# A minibinder helix on a GrpB family protein

The binder covers a patch of a GrpB family protein from Actinomycetes where helices lie beside strands, presenting a mixture of nonpolar and charged side chains.

Target sequence: MRRGVVDLAPASDAWARAFAGIHEVLAETAPPSVVAIEHIGSTSVPGLDAKPILDVGIAVHPGTPLASLDGWLTGLGMLLRGDATDVRPDRMYGYELEPMIRLANVHVVEAGSEDLRRYLAFRDHLRAHPADRDAYGALKHALAGRHPDDRLAYIDGKADFITTRRGD

Starting minibinder, 68 residues: MSRSKRRRRLLVFFVLKASGEDTRYKFRKAKAKYDLLAAMLFGAYMKRVFIEIEEEPNVLIIRIYVEE

Computed backbone of the complex, before any changes:
């Protein structure tokens, strides 16, 4: 089991501006199977402290083999994070400056999938509800302080907050 | 003070020499790759990032700086 250090940065307008640049390059170069490119995760919520690692969601037409995007994304410098499994339906890429310096996570999913809906639903909830955004930020800081070397405990501590506001 | 007075640190220096009929395609691919890298670095460093491109018929030079 892998343990990680949780390190939150103050909210920054730089994340939205960085995503705008990322979106421009991806949209200009994308194959026809790509139907949407979304900023997801905590860096997509203005005013929310987060790890300074962007999450990008790329939606493709249903039925598109997700591996068909490998040439495009690796050609842009992304690294495939590992083989897809029966229990992880999306295809994940990392974007790294150097070994161990992750700059972004890139998630390829089918349009209309439950995974995409869940990413967007939580993002949109926090964007629309500043009190919940601030509560989530405080929760993350408390969990990072309580579990600085236990990434699984950090993730587990957030689960109920996320589930009850995501509209499952 | 103008931003021209701030120190910049060179992060990336890239040179591509090419000839033949696919030179424009190779240069376009390289530019897209380094535009993406600059945007990613801006998000991670949370500071201004600058990209400089010098293009000659057979040479492409790309530099990426971060403002200190």
């Amino acid at each position: 089991m892998r343990r990680g250090v949780v390190d939150l940065a103050p909210a920054s307008d730089a994340w939205a501006r960085a995503f705008a640049g990322i979106h421009e390059v991806l949209a200009e170069t994308a194959p026809p199977s790509v139907v949407a490119i979304e900023h997801i995760g905590s860096t997509s919520v203005p005013g929310l402290d987060a790890k300074p690692i962007l999450d990008v969601g790329i939606a493709v037409h249903p039925g598109t083999p997700l591996a068909s995007l490998d040439g495009w994304l690796t050609g842009l410098g992304m690294l495939l994070r590992g083989d897809a499994t029966d229990v992880r339906p999306d295809r994940m890429y990392g974007y790294e400056l150097e070994p161990m310096i992750r700059l972004a996570n890139v998630h390829v999913v089918e349009a209309g999938s439950e995974d995409l809906r869940r990413y967007l639903a939580f993002r949109d909830h926090l964007r629309a509800h500043p009190a919940d955004r601030d509560a989530y930020g405080a929760l993350k800081h408390a969990l990072a302080g309580r579990h600085p070397d236990d990434r699984l405990a950090y993730i587990d501590g957030k689960a109920d907050f996320i589930t009850t506001r995501r509209g499952d | 003070m103008s931003r021209s007075k701030r120190r910049r640190r060179l992060l990336v220096f890239f040179v591509l020499k090419a000839s033949g009929e696919d030179t424009r395609y190779k240069f376009r691919k390289a530019k897209a790759k380094y535009d993406l890298l600059a945007a990613m670095l801006f998000g991670a460093y949370m500071k201004r990032v600058f990209i400089e491109i010098e293009e000659e018929p057979n040479v492409l030079i790309i530099r990426i700086y971060v403002e200190e």

At the start, the binder's first helix rests L36 on target I22, V25 and Y95, A39 on target G21, and M40 on target I22, Y95 and L103. All structures and binding outcomes here are computed, and none is measured. Every substitution is in the binder, and each design is built from and compared with the reference, the best design up to that point.

## Along the binding helix

Design 1. Binder K33 only grazes target L76, G77 and Y95. How does K33->S change binding?

Result: It erodes predicted binding, and the starting design remains the reference. The variant has no reliable modelled placement. Serine may be too short to reach the surface around target L76.

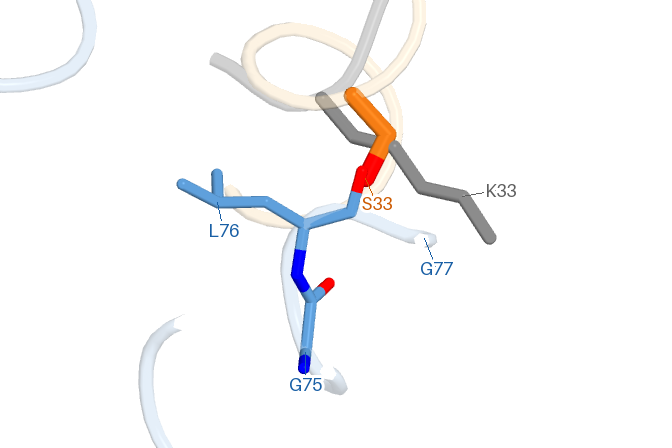
K33->S beside target G75, L76 and G77, with the old side chain gray, the new one orange and target residues blue. Each close-up shows one of several predicted models, with close polar atoms joined by dashes; the description keeps to bonds found in a majority of the models.

Design 2. Binder G43 makes faint contact with target A18. Is G43->K favourable or unfavourable for binding?

Result: Strongly unfavourable in the prediction, which leaves the binder's position uncertain. The nearby target W15, L54 and L103 are nonpolar, so lysine would probably bury its charge without a partner.

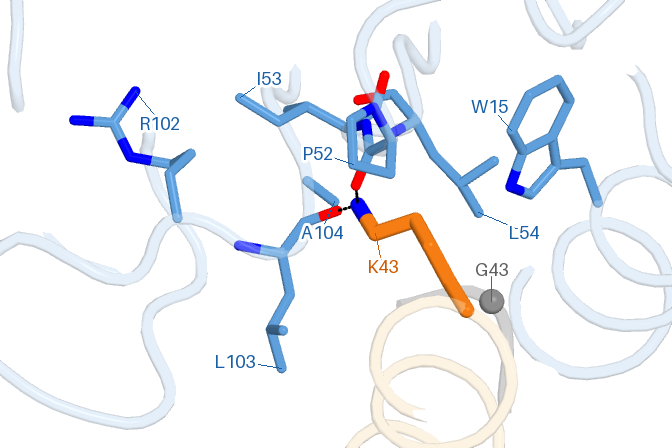
G43->K near target W15, P52, L54 and L103.

Design 3. Binder L37 brushes target Y95 and L97. Does L37->D push affinity up or down?

Result: Predicted affinity goes sharply down, and no dependable complex emerges. Aspartate is costly to take out of water and forms helices less readily than leucine, and either property could explain the loss.

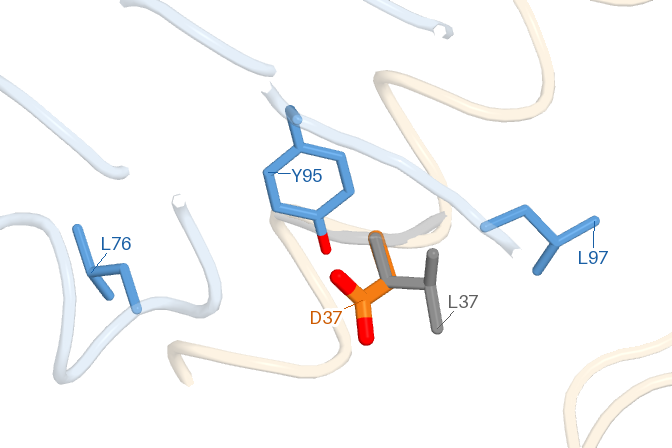
L37->D overlaid on the reference pose, with target L76, Y95 and L97.

Design 4. Binder A32 lightly touches target V25 and L76. Does A32->S improve binding, or is it a liability?

Result: It is predicted to be a serious liability, with no well-defined bound arrangement. The added hydroxyl may suit these nonpolar neighbours poorly, and serine may also loosen the helix.

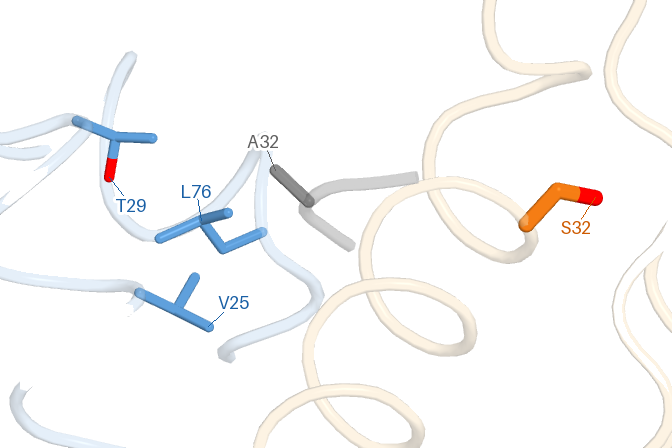
A32->S overlaid on the reference pose, with target V25, T29 and L76.

Design 5. Binder K33 skims target L76, G77 and Y95, while binder G43 just reaches target A18. Is K33->L + G43->Y likely to strengthen binding?

Result: No, it is expected to weaken binding greatly, so the starting design is still the reference. The binder cannot be placed with confidence. Tyrosine may be too bulky at position 43, but the two effects cannot be separated.

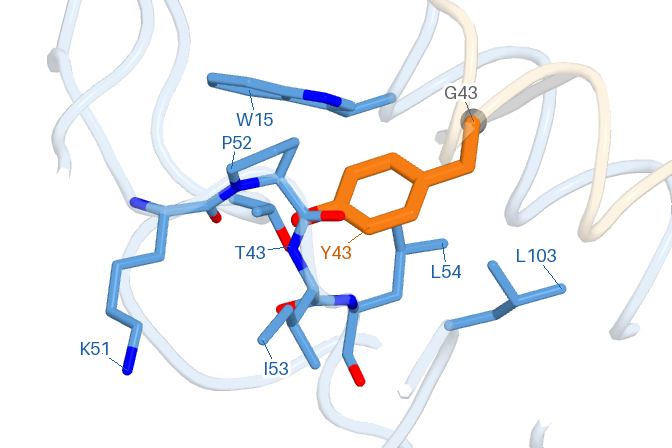
G43->Y overlaid on the reference pose, with target W15, P52, L54 and L103.

## The flank and centre of the helix

Design 6. Binder D35 has no lasting contact with the target. If D35->R were the only difference from the reference, would binding remain the same?

Result: No, predicted binding increases greatly, and this design becomes the reference. R35 forms salt bridges with target E24 and E28 and lies against V25. The likely reason is that a positive charge replaces a negative one beside two glutamates, turning repulsion into attraction.

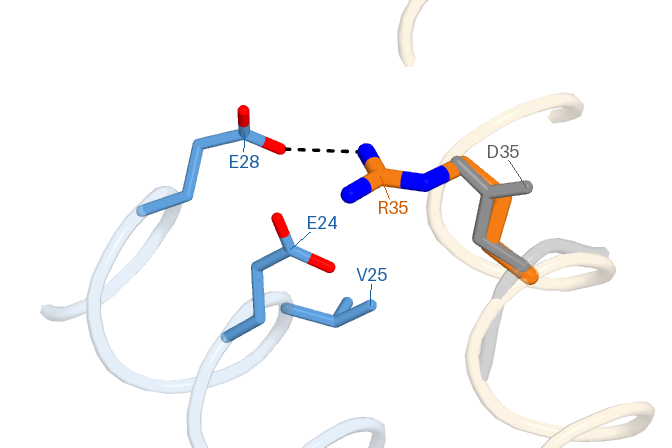
D35->R with target E24, V25 and E28.

Design 7. Binder R35 pairs with target E24 and E28 and leans on V25. What does R35->Y do to binding?

Result: It severely erodes modelled binding, so R35 stays. Tyrosine meets target G21 instead and the binder shifts, with its K33 and L36 losing target L76, and its L37 losing target Y95. The positive charge probably helps hold the helix in register.

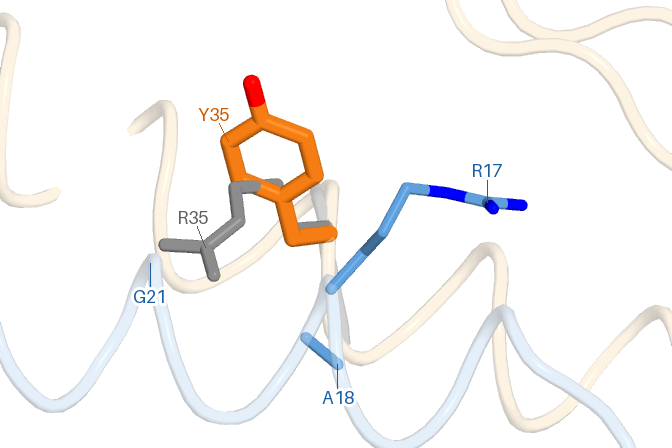
R35->Y with target R17, A18 and G21, the reference binder overlaid on the new pose.

Design 8. Binder M40 nestles among target I22, Y95, L103 and A104. Is M40->F a favourable substitution or an unfavourable one?

Result: Unfavourable, according to the prediction, and M40 is kept. Phenylalanine touches the same residues, so the contacts do not explain the loss. A flexible methionine may fit this space better than a rigid ring.

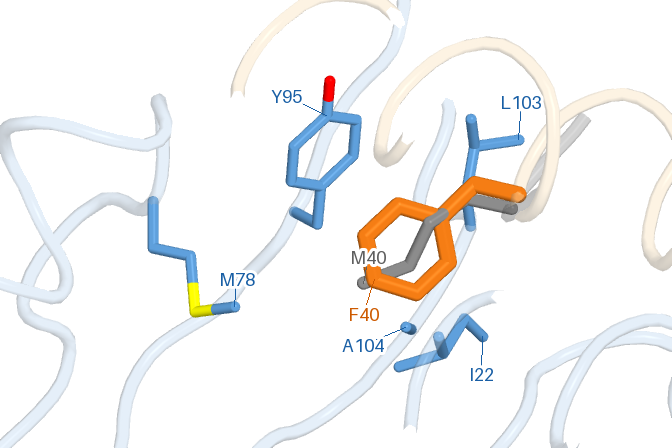
M40->F among target I22, M78, Y95, L103 and A104.

## Where the helix meets the loop

Design 9. Binder R48, in the loop after the helix, holds no steady contact with the target. Which way does R48->P move affinity?

Result: Up, in the computed comparison, and P48 joins R35 in the reference. Proline makes no stable contact either, and binder F42 loses target A18, so contacts do not account for the gain. Proline may stiffen the loop, or removing a positive charge may help.

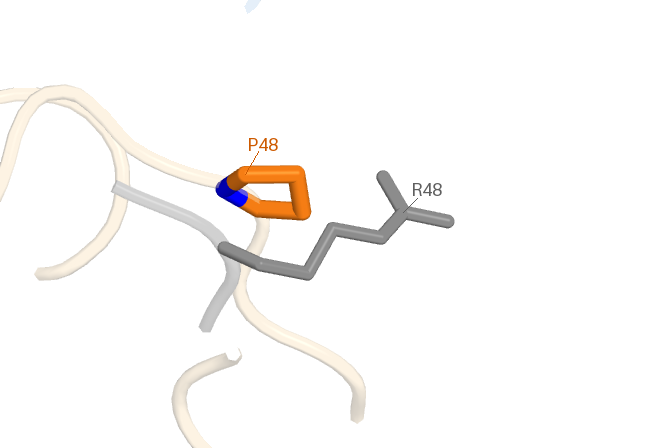
R48->P, with no target residue close enough to be drawn.

Design 10. Binder F42 lies against target A14 and R17, and binder G43 makes a backbone hydrogen bond to target W15. Is F42->E + G43->I an improvement or a liability?

Result: It improves predicted binding, and both substitutions enter the reference. E42 forms a salt bridge with target R17, and I43 fits against target A18, L54 and L103. Binder A44 gains target L103, while binder M46 loses target A9. Charge pairing and added nonpolar burial could each help, but neither is tested alone.

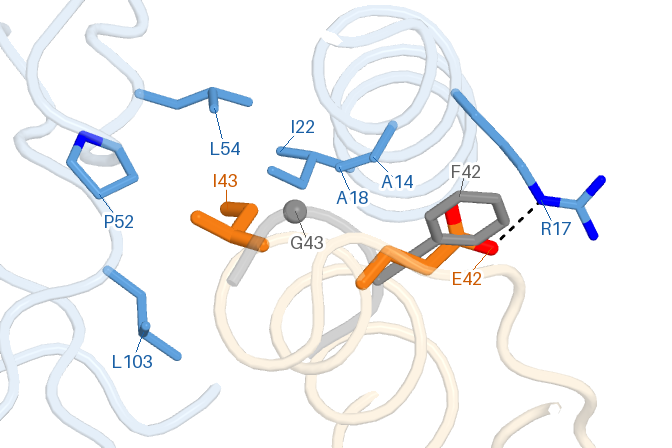
F42->E + G43->I with target A14, R17, A18, L54 and L103.

Design 11. Binder I43 sits against target A18, L54 and L103. Is I43->L likely to tighten binding?

Result: No, the prediction is weaker binding, and I43 stays. Leucine keeps target L54 and L103 but not A18, and binder M46 trades target S12 for A14. The two side chains are equal in size, so shape probably matters: isoleucine branches closer to the backbone.

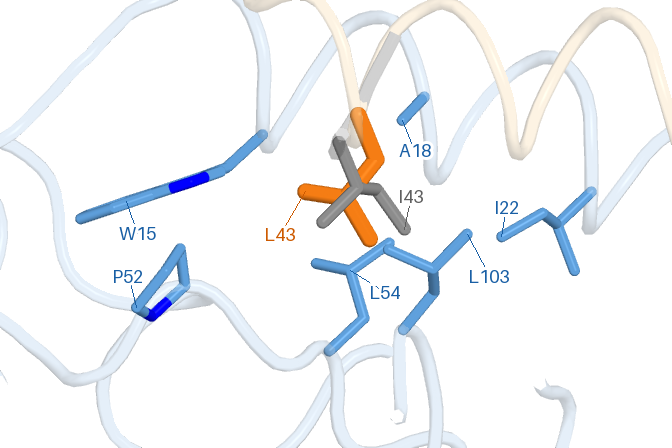
I43->L among target W15, A18, I22, L54 and L103.

Design 12. Binder M46 rests on target S12 and W15. With M46->G as the only difference, would binding stay the same?

Result: Yes, it is expected to stay about the same, and the reference is unchanged. Glycine merely brushes target A14 and R17, which suggests that the methionine's contacts contribute little.

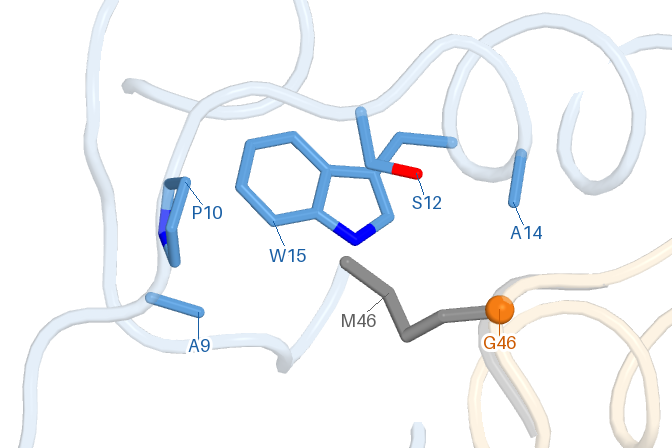
M46->G near target A9, P10, S12, A14 and W15.

Design 13. Binder P48 is in glancing contact with target R17. How does P48->Y affect binding?

Result: It leaves predicted binding much as it is, and P48 is retained. Tyrosine settles against target R17, but this contact may be too peripheral to matter, or may only offset the lost rigidity of proline.

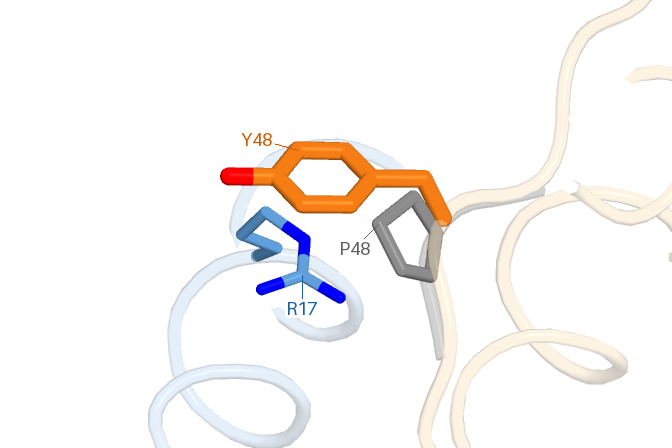
P48->Y beside target R17.

Design 14. Binder I43 contacts target A18, L54 and L103. Is I43->V favourable or unfavourable?

Result: Neither; it looks neutral in the model, and I43 remains. Valine keeps target L54 and L103 and gives up A18, just as leucine does, so that lost contact cannot by itself explain design 11. Valine shares isoleucine's branch at the beta carbon, which may be what suits this site.

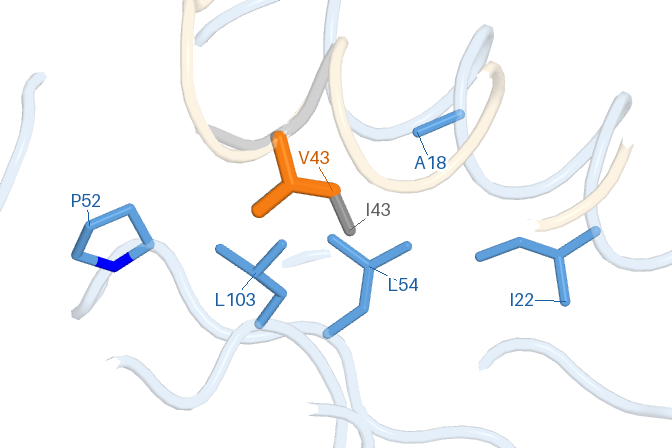
I43->V among target A18, I22, P52, L54 and L103.

## Across the strand, helix and loop

Design 15. Binder F50, on the second strand, makes no persistent target contact. Does F50->I raise or lower affinity?

Result: Predicted affinity moves in neither direction, it seems, and F50 is kept. Isoleucine also fails to engage the target, so the exchange probably has little bearing on the interface.

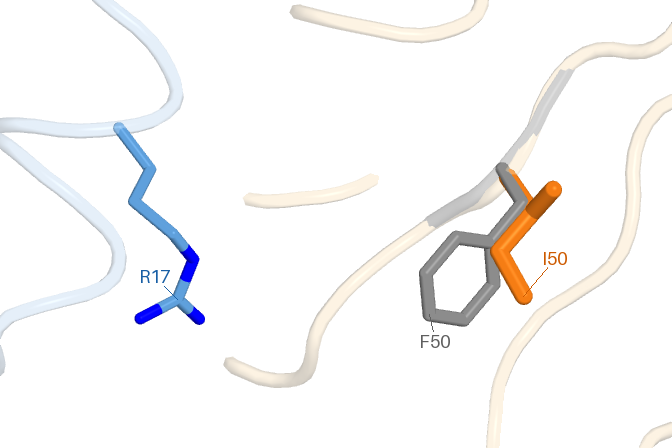
F50->I with target R17.

Design 16. Binder A39 lies against target G21 and I22, whereas binder F50 has no steady partner on the target. Does A39->L + F50->W help binding, or is it a liability?

Result: It is a predicted liability, and neither substitution is kept. L39 still touches target G21 and I22, and W50 makes no lasting contact. Binder E42 loses its salt bridge with target R17, and binder I43 and M46 lose target L103 and S12, respectively. Leucine may wedge the helix away from the target, though tryptophan could also contribute.

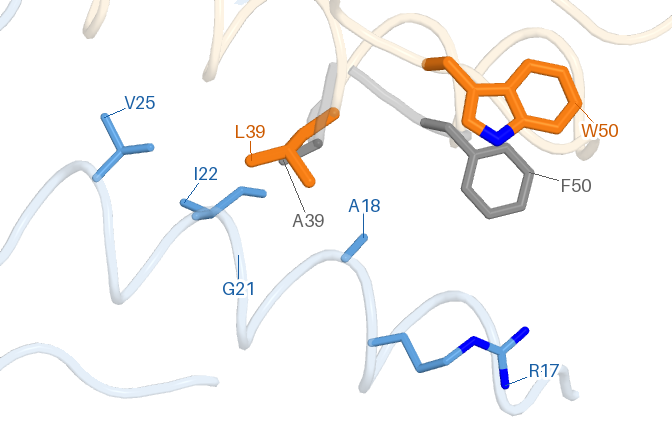
A39->L + F50->W with target R17, A18, G21, I22 and V25.

Design 17. Binder K33 leans on target L76, and binder A44 on target L103. Is K33->Q + A44->L likely to strengthen binding?

Result: No, the pair is predicted to be about neutral, and the reference stands. Q33 keeps target L76 and adds a hydrogen bond to the backbone of target G75. L44 only skims target L97, I101 and L103, and binder L41 loses target L97. Gains and losses may cancel, or both may be unimportant.

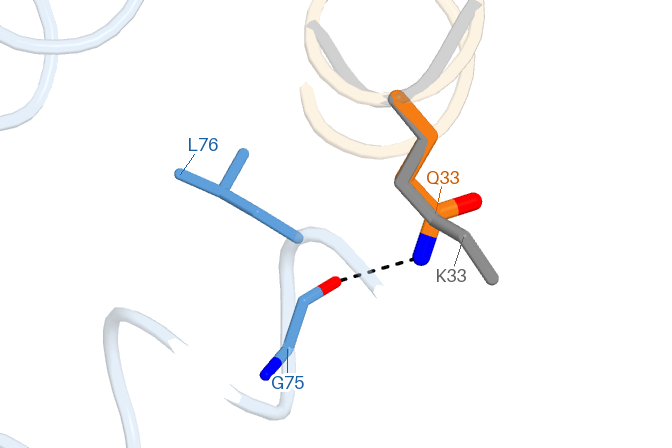
K33->Q beside target G75 and L76.

Design 18. Binder K47, in the loop, just reaches target A14. If K47->E were the only change, would binding remain the same?

Result: Yes, computed binding is about the same, so K47 stays. Glutamate grazes target A14 and R17 without forming a salt bridge. The position is probably too loosely engaged for its charge to matter.

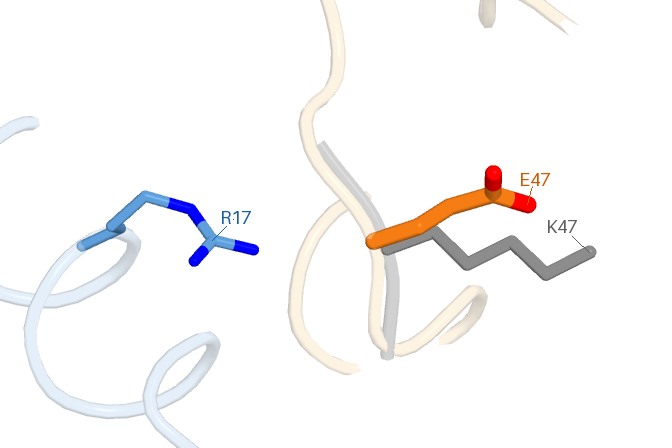
K47->E near target R17.

Design 19. Binder R35 forms salt bridges with target E24 and E28 and rests on V25. How does R35->K change binding?

Result: It leaves modelled binding essentially as it is, and R35 is retained. Lysine makes only light contact with target V25 and E28, while binder L36 gains V25. Set beside aspartate and tyrosine, this suggests that positive charge matters more here than exact salt-bridge geometry.

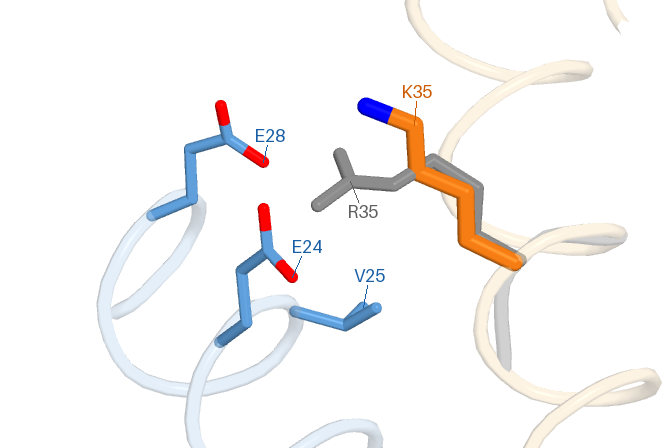
R35->K with target E24, V25 and E28.

## The whole interface

The best design overall is design 10, which carries D35->R + F42->E + G43->I + R48->P. It is predicted to bind far better than the start, with a confidently modelled interface.

Its sequence: MSRSKRRRRLLVFFVLKASGEDTRYKFRKAKAKYRLLAAMLEIAYMKPVFIEIEEEPNVLIIRIYVEE

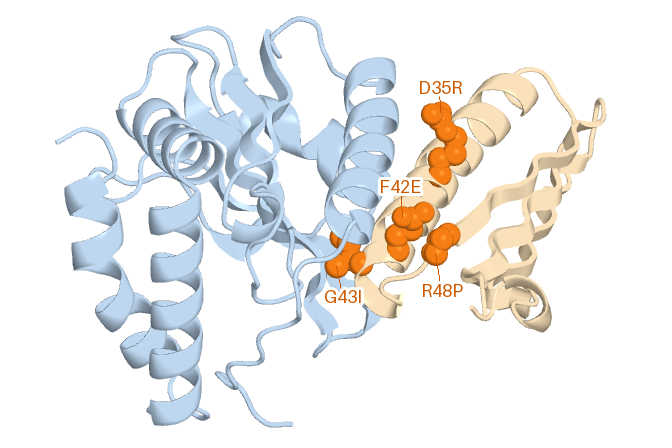
The whole final complex, with the target pale blue, the binder pale orange and the side chains that differ from the start as orange spheres.

The predictions favour a helix with a nonpolar face and complementary charges along its edge. Binder L36, L37 and M40 cover the patch formed by target I22, L76, Y95 and L103, with methionine preferred to phenylalanine at 40. Position 43 does best with beta-branched isoleucine or valine against target L54 and L103. Alanine suits position 32 and probably 39, and position 33 seems to need enough length to reach target L76.

The clearest charge preference is for arginine or lysine at binder position 35, near target E24 and E28. Glutamate at 42 complements target R17, although its own contribution is not isolated. In the loop, proline or tyrosine is preferred to arginine at 48, while positions 46 and 47 appear tolerant.

The predictions disfavour serine at 32 or 33, aspartate at 37, aspartate or tyrosine at 35, and lysine at 43, where even leucine falls short of isoleucine. Leucine at 39 and tyrosine at 43 also look worth avoiding, though that evidence comes only from paired substitutions.